The starting design is an antibody Fv directed at a pyocin activator PrtN family protein from Gammaproteobacteria. Every structure and binding effect here is inferred by computation, not observed.

Target: MTSLLGSPSTKSLLAAKYNYQPLIPLSEVAEEYLGLTPNTAKRKARNSELPFPVVRLGESQKLPWYVSFDHLASFIERQLCESHQDWCRMQP

Starting design: VH: QVQLQESGPGLVKPSETLSLTCTVSGGSISSGSWSWIRQPPGKGLEWIGYIFSSGRTRYNPSLKSRVTISVDTAKNQFSLNLNSVTAADTAVYYCAREGSISFLGRRIFAGMDVWGQGTPVTVSS VL: DIVMTQSPLSLPVTPGEPASMSCRSSQSLLAGKGIIFLDWYLQKPGQSPQLLIYLASKRASGVSDRFSGSGSGTNFTLKISRVEAEDVGVYYCMQSLKGPLTFGPGTKVDIK

A model of the two together, with the target as the first chain:
């Protein structure tokens, strides 16, 4: 809800979506933003093939992969910038 | 500090595919607009196409049926394939980056602010 | 396609004097919020092009304040306040408002 601070930014809306967590499980973003299955996302995480850095906070294979909120937000903002300029260049 | 370097064969036979790679150093290819531009001997500059880090491509309509641009983020490289070449494709091939700047509260792409050294390609038997 | 033209195609210059060249586009390069998608590049002999001016009037990093760009709509000018010998080369304008991105034919600047 908007208050005396004005309209929310894209970054603030993303933060609210992820409950203001600094690390977001890769499983929550892989299908929505990348169209990847969980197994494909894990393989790409191990091989450093994702479009943003990810981390596991230990050595166990059972530990989930995470992306930092800052890296996820930066990725989304880059996609928006690229898409907007591309769209402008394609207008009659 | 970003630097671009073209690589690939300097001689290609007619009807074959020209394949070039641009390696990005001192920066990441994971964001931005990455272009190929060519210059035939003694002539002006022709934009071939670009790829965004997302994989989205745009090509010059004069070449669209023969050109593919791709990105390999793991290797920090992007590539050009130009099929079915003829003598008219003889040129120096440049890779270049469009600069991303903040203007009036927006991020926009403006200006090819980094260029490779260029790689000459001759199409000949 | 937006067609870019340049005049003169050949520009003999004397060091220490000013120089001026023109670029014209077949369509307006003015976008929203006053943004003008017109760049200028210099290609010195044997070198890659280098960015001089972007957004019609903004100097790229490291470019001498001897260079200035102006214009709007379809008519653009690049000026050199005092020509130096190292300014020799071919000057290209380019539009980036619409795909395909297009260059002008160039203005060749030589000492004479």
């Amino acid at each position: 809800m908007t208050s005396l601070l004005g309209s929310p930014s894209t970054k603030s809306l993303l933060a609210a979506k992820y409950n203001y967590q600094p690390l977001i499980p890769l499983s929550e973003v892989a299908e929505e933003y990348l169209g990847l299955t969980p197994n494909t996302a894990k393989r790409k995480a191990r091989n450093s093939e994702l479009p943003f850095p990810v981390v596991r906070l230990g050595e166990s294979q059972k530990l989930p992969w995470y992306v930092s909120f800052d890296h996820l937000a930066s990725f989304i903002e880059r996609q928006l910038c690229e898409s907007h300029q591309d769209w402008c260049r394609m207008q009659p | 500090q970003v630097q671009l370097q073209e690589s690939g064969p300097g001689l290609v036979k007619p009807s074959e595919t020209l394949s070039l790679t641009c390696t990005v150093s001192g920066g990441s290819i994971s964001s931005g607009s990455w272009s190929w531009i060519r210059q035939p001997p003694g002539k002006g500059l022709e934009w071939i196409g670009y790829i965004f880090s997302s994989g989205r491509t745009r090509y010059n309509p004069s070449l669209k049926s023969r050109v593919t641009i791709s990105v390999d983020t793991a290797k920090n490289q992007f590539s050009l394939n130009l099929n079915s070449v003829t003598a008219a494709d003889t040129a120096v091939y440049y890779c270049a980056r469009e600069g991303s700047i903040s203007f009036l509260g927006r991020r926009i792409f403006a200006g090819m602010d980094v260029w490779g050294q260029g790689t000459p390609v001759t199409v000949s038997s | 396609d937006i067609v870019m033209t340049q005049s003169p195609l050949s520009l003999p210059v004397t060091p220490g004097e000013p120089a001026s060249m023109s670029c014209r586009s077949s369509q307006s390069l003015l976008a929203g919020k006053g943004i003008i998608f017109l760049d200028w590049y210099l290609q010195k002999p044997g070198q890659s092009p280098q960015l001089l001016i972007y957004l019609a009037s903004k100097r790229a990093s490291g470019v001498s304040d001897r260079f200035s760009g102006s214009g709007s709509g379809t008519n653009f000018t690049l000026k050199i306040s005092r020509v130096e010998a190292e300014d020799v080369g071919v000057y290209y304008c380019m539009q980036s408002l619409k795909g395909p991105l297009t260059f002008g034919p160039g203005t060749k600047v030589d000492i004479k």

Numbering runs sequentially along each chain, not by an antibody scheme. The heavy-chain loops lie along the target's helix from R78 to M90, while light-chain CDR-L3 meets target R89 and Q91. Each mutant is compared with the parent sequence, the best design so far.

## Light-chain A31S+K33F

Problem: Neither CDR-L1 residue has a steady target contact. What does A31S+K33F do?

Solution: The mutant comes out about level in the prediction and is not kept. Light-chain F33 only grazes target H84, and S31 remains unengaged.

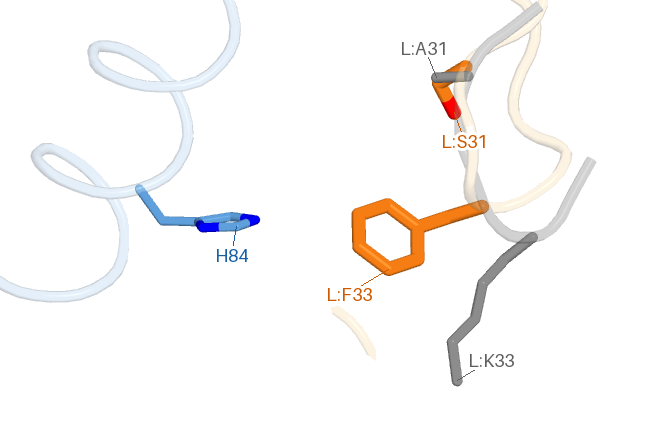
Light-chain A31S+K33F with target H84; old side chains are gray, new ones orange and target residues blue. Throughout, dashed lines are the polar contacts of just the one model drawn; a bond that most other predictions lack is treated as absent in the text.

## Heavy-chain F52D

Problem: In CDR-H2, F52 rests against target E82 and D86. How does aspartate fare there?

Solution: It is inferior by the score, with no reliable pose. It probably loses packing while putting negative charge beside two acids.

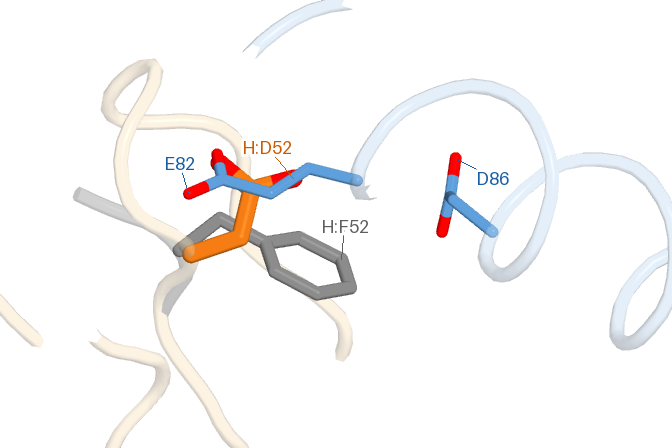
Heavy-chain F52D, overlaid on the parent pose, with target E82 and D86.

## Heavy-chain Y50L

Problem: Y50 in CDR-H2 touches and hydrogen-bonds to target R89. What happens with leucine?

Solution: By the model, binding is less likely. The pose is uncertain, but leucine lacks the hydroxyl and ring that presumably hold the arginine.

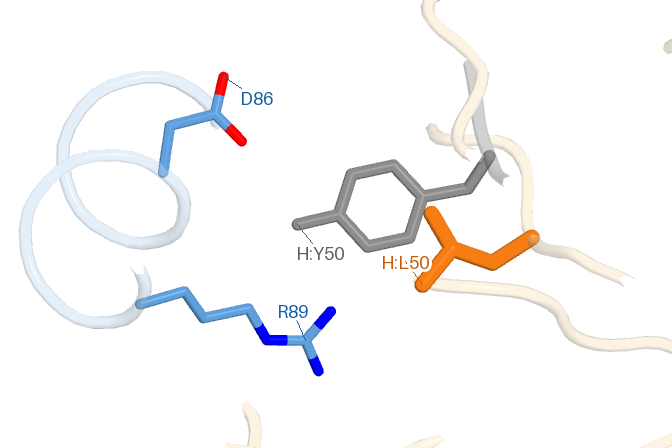
Heavy-chain Y50L with target D86 and R89.

## Heavy-chain S31G+F109H

Problem: S31 in CDR-H1 meets target R78. F109 in CDR-H3 covers target C81, E82 and Q85, its backbone hydrogen-bonding to Q85. What follows from S31G+F109H?

Solution: The pair comes out behind in the prediction, without a convincing pose. The more polar histidine may cover the helix poorly, though either mutation could be responsible.

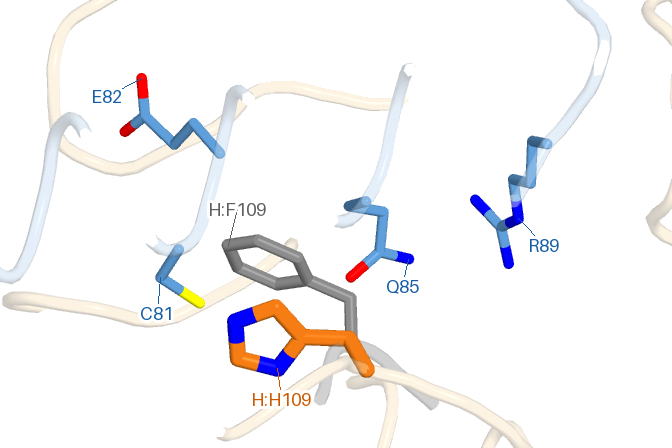
Heavy-chain F109H with target C81, E82, Q85 and R89.

## Heavy-chain S31W + light-chain K98L

Problem: Heavy-chain S31 contacts target R78, and K98 in CDR-L3 hydrogen-bonds to target Q91's backbone. How do tryptophan and leucine compare?

Solution: This mutant is inferior by the score and cannot be placed reliably. Tryptophan's bulk, loss of the lysine's bond, or both may be the cause.

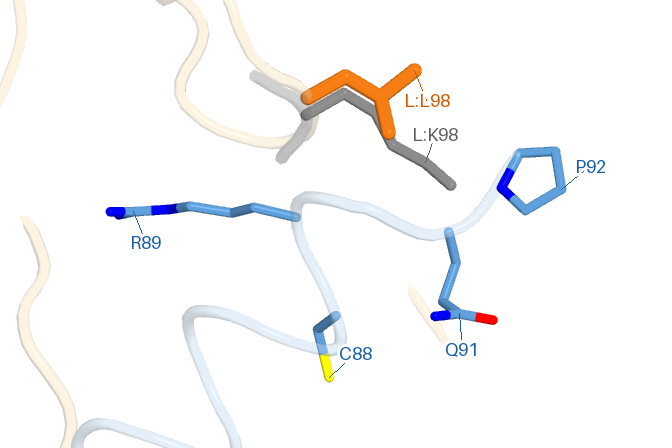
Light-chain K98L, overlaid on the parent pose, with target C88, R89, Q91 and P92.

## Heavy-chain S30T + light-chain L97I

Problem: S30 in CDR-H1 grazes target R78, and L97 in CDR-L3 brushes target C88 and R89. What do threonine and isoleucine change?

Solution: Binding is about as likely by the model, so the parent sequence stays. Heavy-chain T30 meets target P51 and light-chain I97 skims R89, apparently adding little.

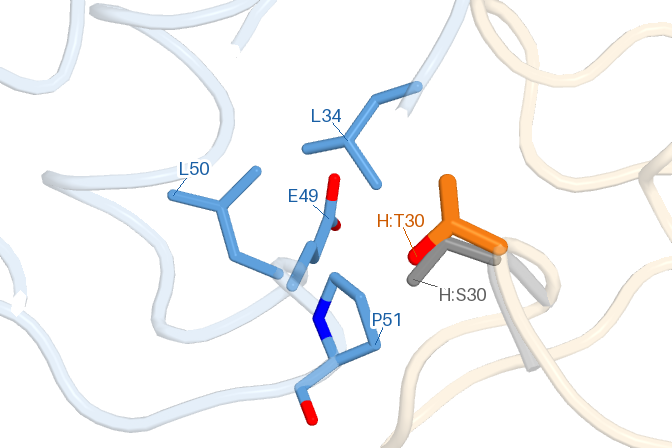
Heavy-chain S30T, the parent overlaid on the new pose, with target L34, E49, L50 and P51.

## Heavy-chain E98G

Problem: E98 in CDR-H3 forms a salt bridge with target R89. What if it becomes glycine?

Solution: The prediction puts it behind, with no dependable pose. The arginine probably needs its countercharge, and glycine may also loosen the loop.

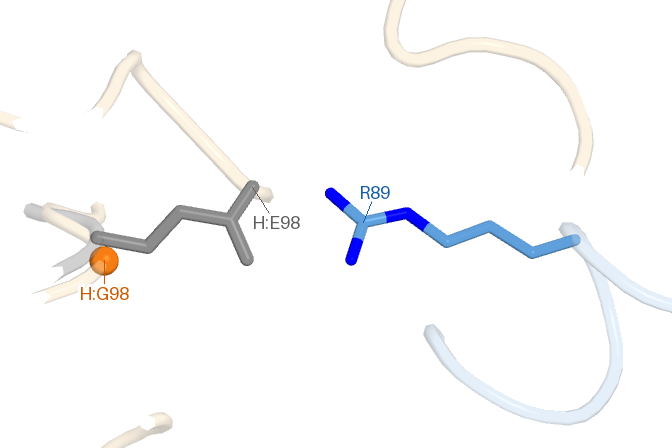
Heavy-chain E98G, overlaid on the parent pose, with target R89.

## Heavy-chain R107Y + light-chain G99I

Problem: R107 in CDR-H3 hardly reaches target C81, while G99 in CDR-L3 shares a backbone hydrogen bond with target R89. How do tyrosine and isoleucine fare?

Solution: Superior by the score, this mutant becomes the parent sequence. Heavy-chain Y107 lies against target C81. Light-chain I99 keeps the bond and packs against target R89 and M90, although light-chain L101 loses its R89 contact. Added nonpolar surface probably helps, but neither mutation can be credited alone.

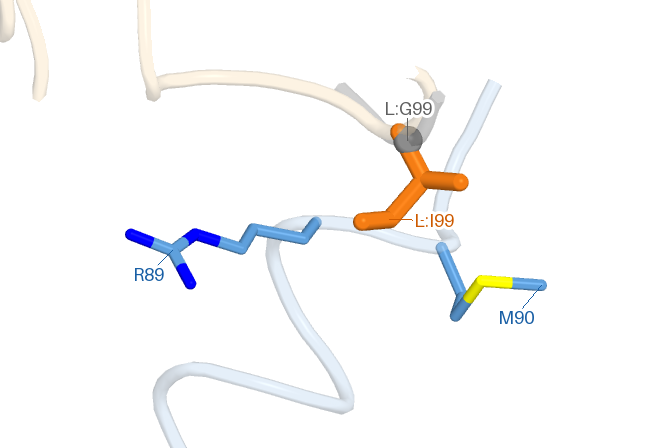
Light-chain G99I with target R89 and M90.

## Heavy-chain S30L+S31R

Problem: S30 now has no steady contact, and S31 still meets target R78. What does S30L+S31R do?

Solution: It comes out ahead in the prediction and is carried forward. Both new residues touch target P51, and heavy-chain R31 hydrogen-bonds to its backbone while lying against the like-charged target R78. The pose shifts: heavy-chain S28 engages target E49 and L50, while CDR-H2 loses some packing at target D86 and R89. The new hold on this target loop seems to outweigh those losses.

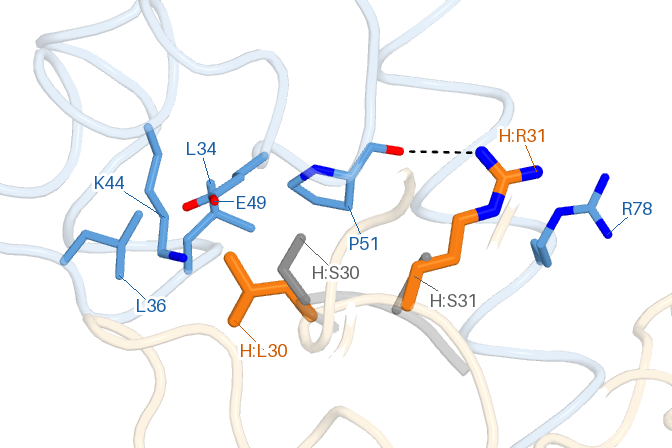
Heavy-chain S30L+S31R, the parent overlaid on the new pose, with target residues including E49, P51 and R78.

## Heavy-chain S28A + light-chain I99D

Problem: Heavy-chain S28 hydrogen-bonds to target E49's backbone and touches E49 through P51. Light-chain I99 holds target R89 and M90. What about alanine and aspartate?

Solution: By the model, this mutant is far less likely to bind, and no trustworthy pose emerges. Alanine lacks the hydroxyl and aspartate the nonpolar surface; either loss could matter.

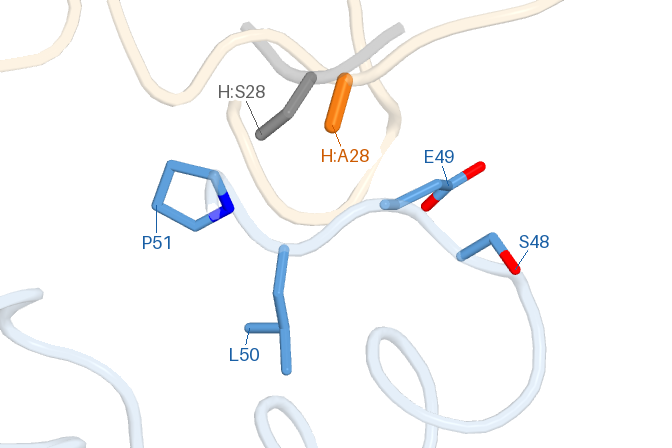
Heavy-chain S28A, overlaid on the parent pose, with target S48 through P51.

## Heavy-chain R31D+R58N

Problem: R31 contacts target P51 and R78. R58 in CDR-H2 touches target M90 and forms a salt bridge with D86. Where does R31D+R58N land?

Solution: Far behind in the prediction. Heavy-chain D31 finds no steady partner, and N58 makes only a hydrogen bond to target D86. Elsewhere, bonds to target R78 and Q79 vanish, despite gains at S83 and R89. The lost salt bridge may contribute, but its effect is not isolated.

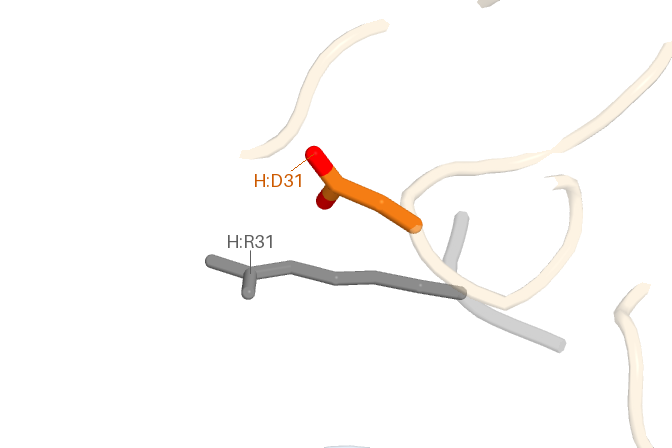
Heavy-chain R31D, the parent overlaid on the new pose, with no target residue near enough to draw.

## Heavy-chain L30Q

Problem: L30 leans on target P51. How does glutamine compare?

Solution: The two are about equal by the score, and leucine stays. Glutamine touches target P51 and L34 and hydrogen-bonds to L34's backbone, while heavy-chain R31 loses its bond to P51. These changes may cancel.

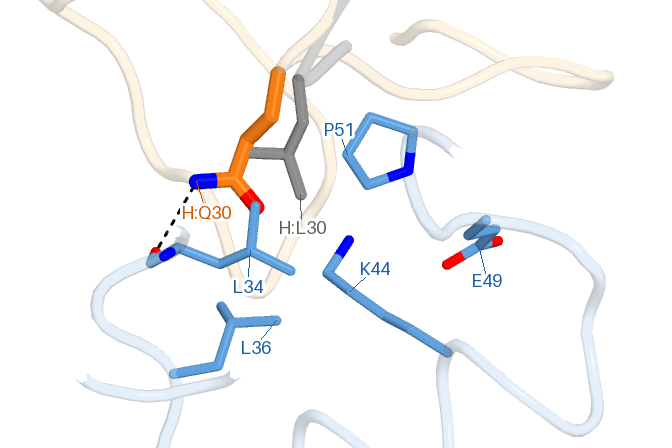
Heavy-chain L30Q with target L34, L36, K44, E49 and P51.

## Heavy-chain R31S

Problem: R31 hydrogen-bonds to target P51's backbone and lies against target R78. What happens on returning to serine?

Solution: The model makes binding more likely, giving a new parent sequence. Serine only brushes target P51, R78 and Q79, and heavy-chain F52 trades target S83 for D86. Relief of charge repulsion is plausible, and the earlier gain now appears to come from S30L.

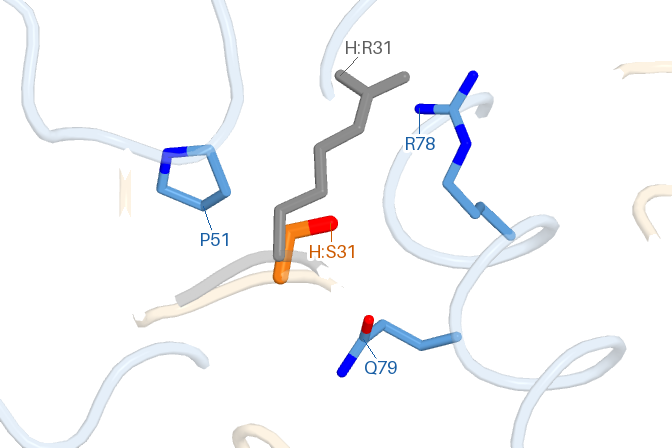
Heavy-chain R31S with target P51, R78 and Q79.

## Heavy-chain G27P+Y50N

Problem: G27 in CDR-H1 skims target S48 and E49, and Y50 now hydrogen-bonds to target D86 and R89. What does G27P+Y50N bring?

Solution: It is far inferior by the score, and its pose is unresolved. Losing tyrosine probably hurts, as with Y50L, though proline may also distort its loop.

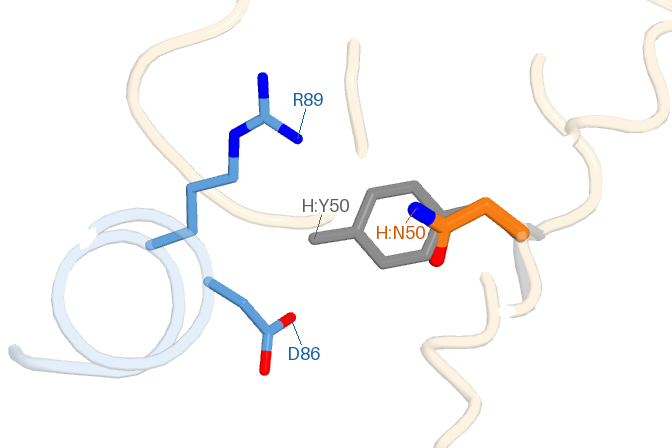
Heavy-chain Y50N, overlaid on the parent pose, with target D86 and R89.

## Heavy-chain S53F

Problem: S53 in CDR-H2 hydrogen-bonds to target Q79. What if it becomes phenylalanine?

Solution: The mutant comes out ahead in the prediction and is kept. The ring settles against target L34, a hydrophobic contact apparently worth more than the lost bond.

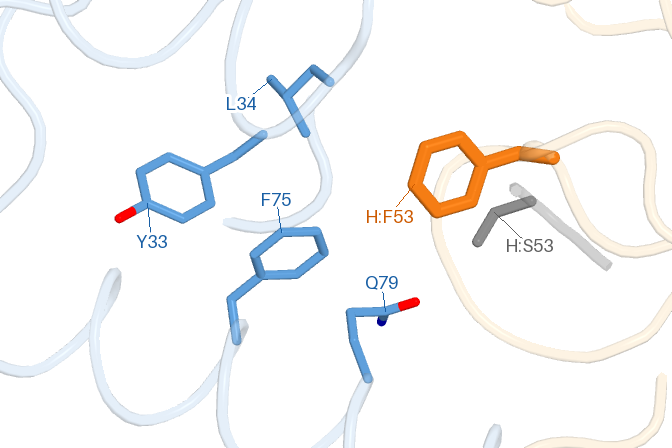
Heavy-chain S53F with target Y33, L34, F75 and Q79.

## What this target wants

The best design carries heavy-chain S30L+S53F+R107Y and light-chain G99I. It comes out far ahead of the start in the prediction, with a confidently modelled interface.

Final design: VH: QVQLQESGPGLVKPSETLSLTCTVSGGSILSGSWSWIRQPPGKGLEWIGYIFFSGRTRYNPSLKSRVTISVDTAKNQFSLNLNSVTAADTAVYYCAREGSISFLGRYIFAGMDVWGQGTPVTVSS VL: DIVMTQSPLSLPVTPGEPASMSCRSSQSLLAGKGIIFLDWYLQKPGQSPQLLIYLASKRASGVSDRFSGSGSGTNFTLKISRVEAEDVGVYYCMQSLKIPLTFGPGTKVDIK

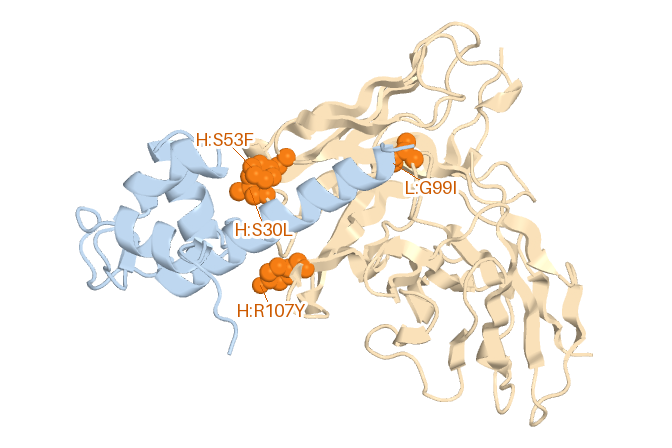
The final complex, target pale blue and binder pale orange, with side chains changed from the start as orange spheres.

The predictions favor a polar core around target D86 and R89: on the heavy chain, tyrosine at 50, an aromatic ring at 52 and an acid at 98. Heavy-chain S28, R58 and F109 and light-chain K98 supply a hydroxyl bond, a salt bridge, ring packing and bonds to the target's backbone, respectively, though each is tested only in a pair.

Around that core, they favor hydrophobic or aromatic side chains: heavy-chain L30 at target P51 (glutamine does about as well), F53 at L34 and, as a pair, heavy-chain Y107 at C81 with light-chain I99 at R89 and M90. They prefer serine to arginine at heavy-chain 31, beside target R78. They disfavor an acid facing target E82 and D86, and removal of the tyrosine or glutamate that holds target R89.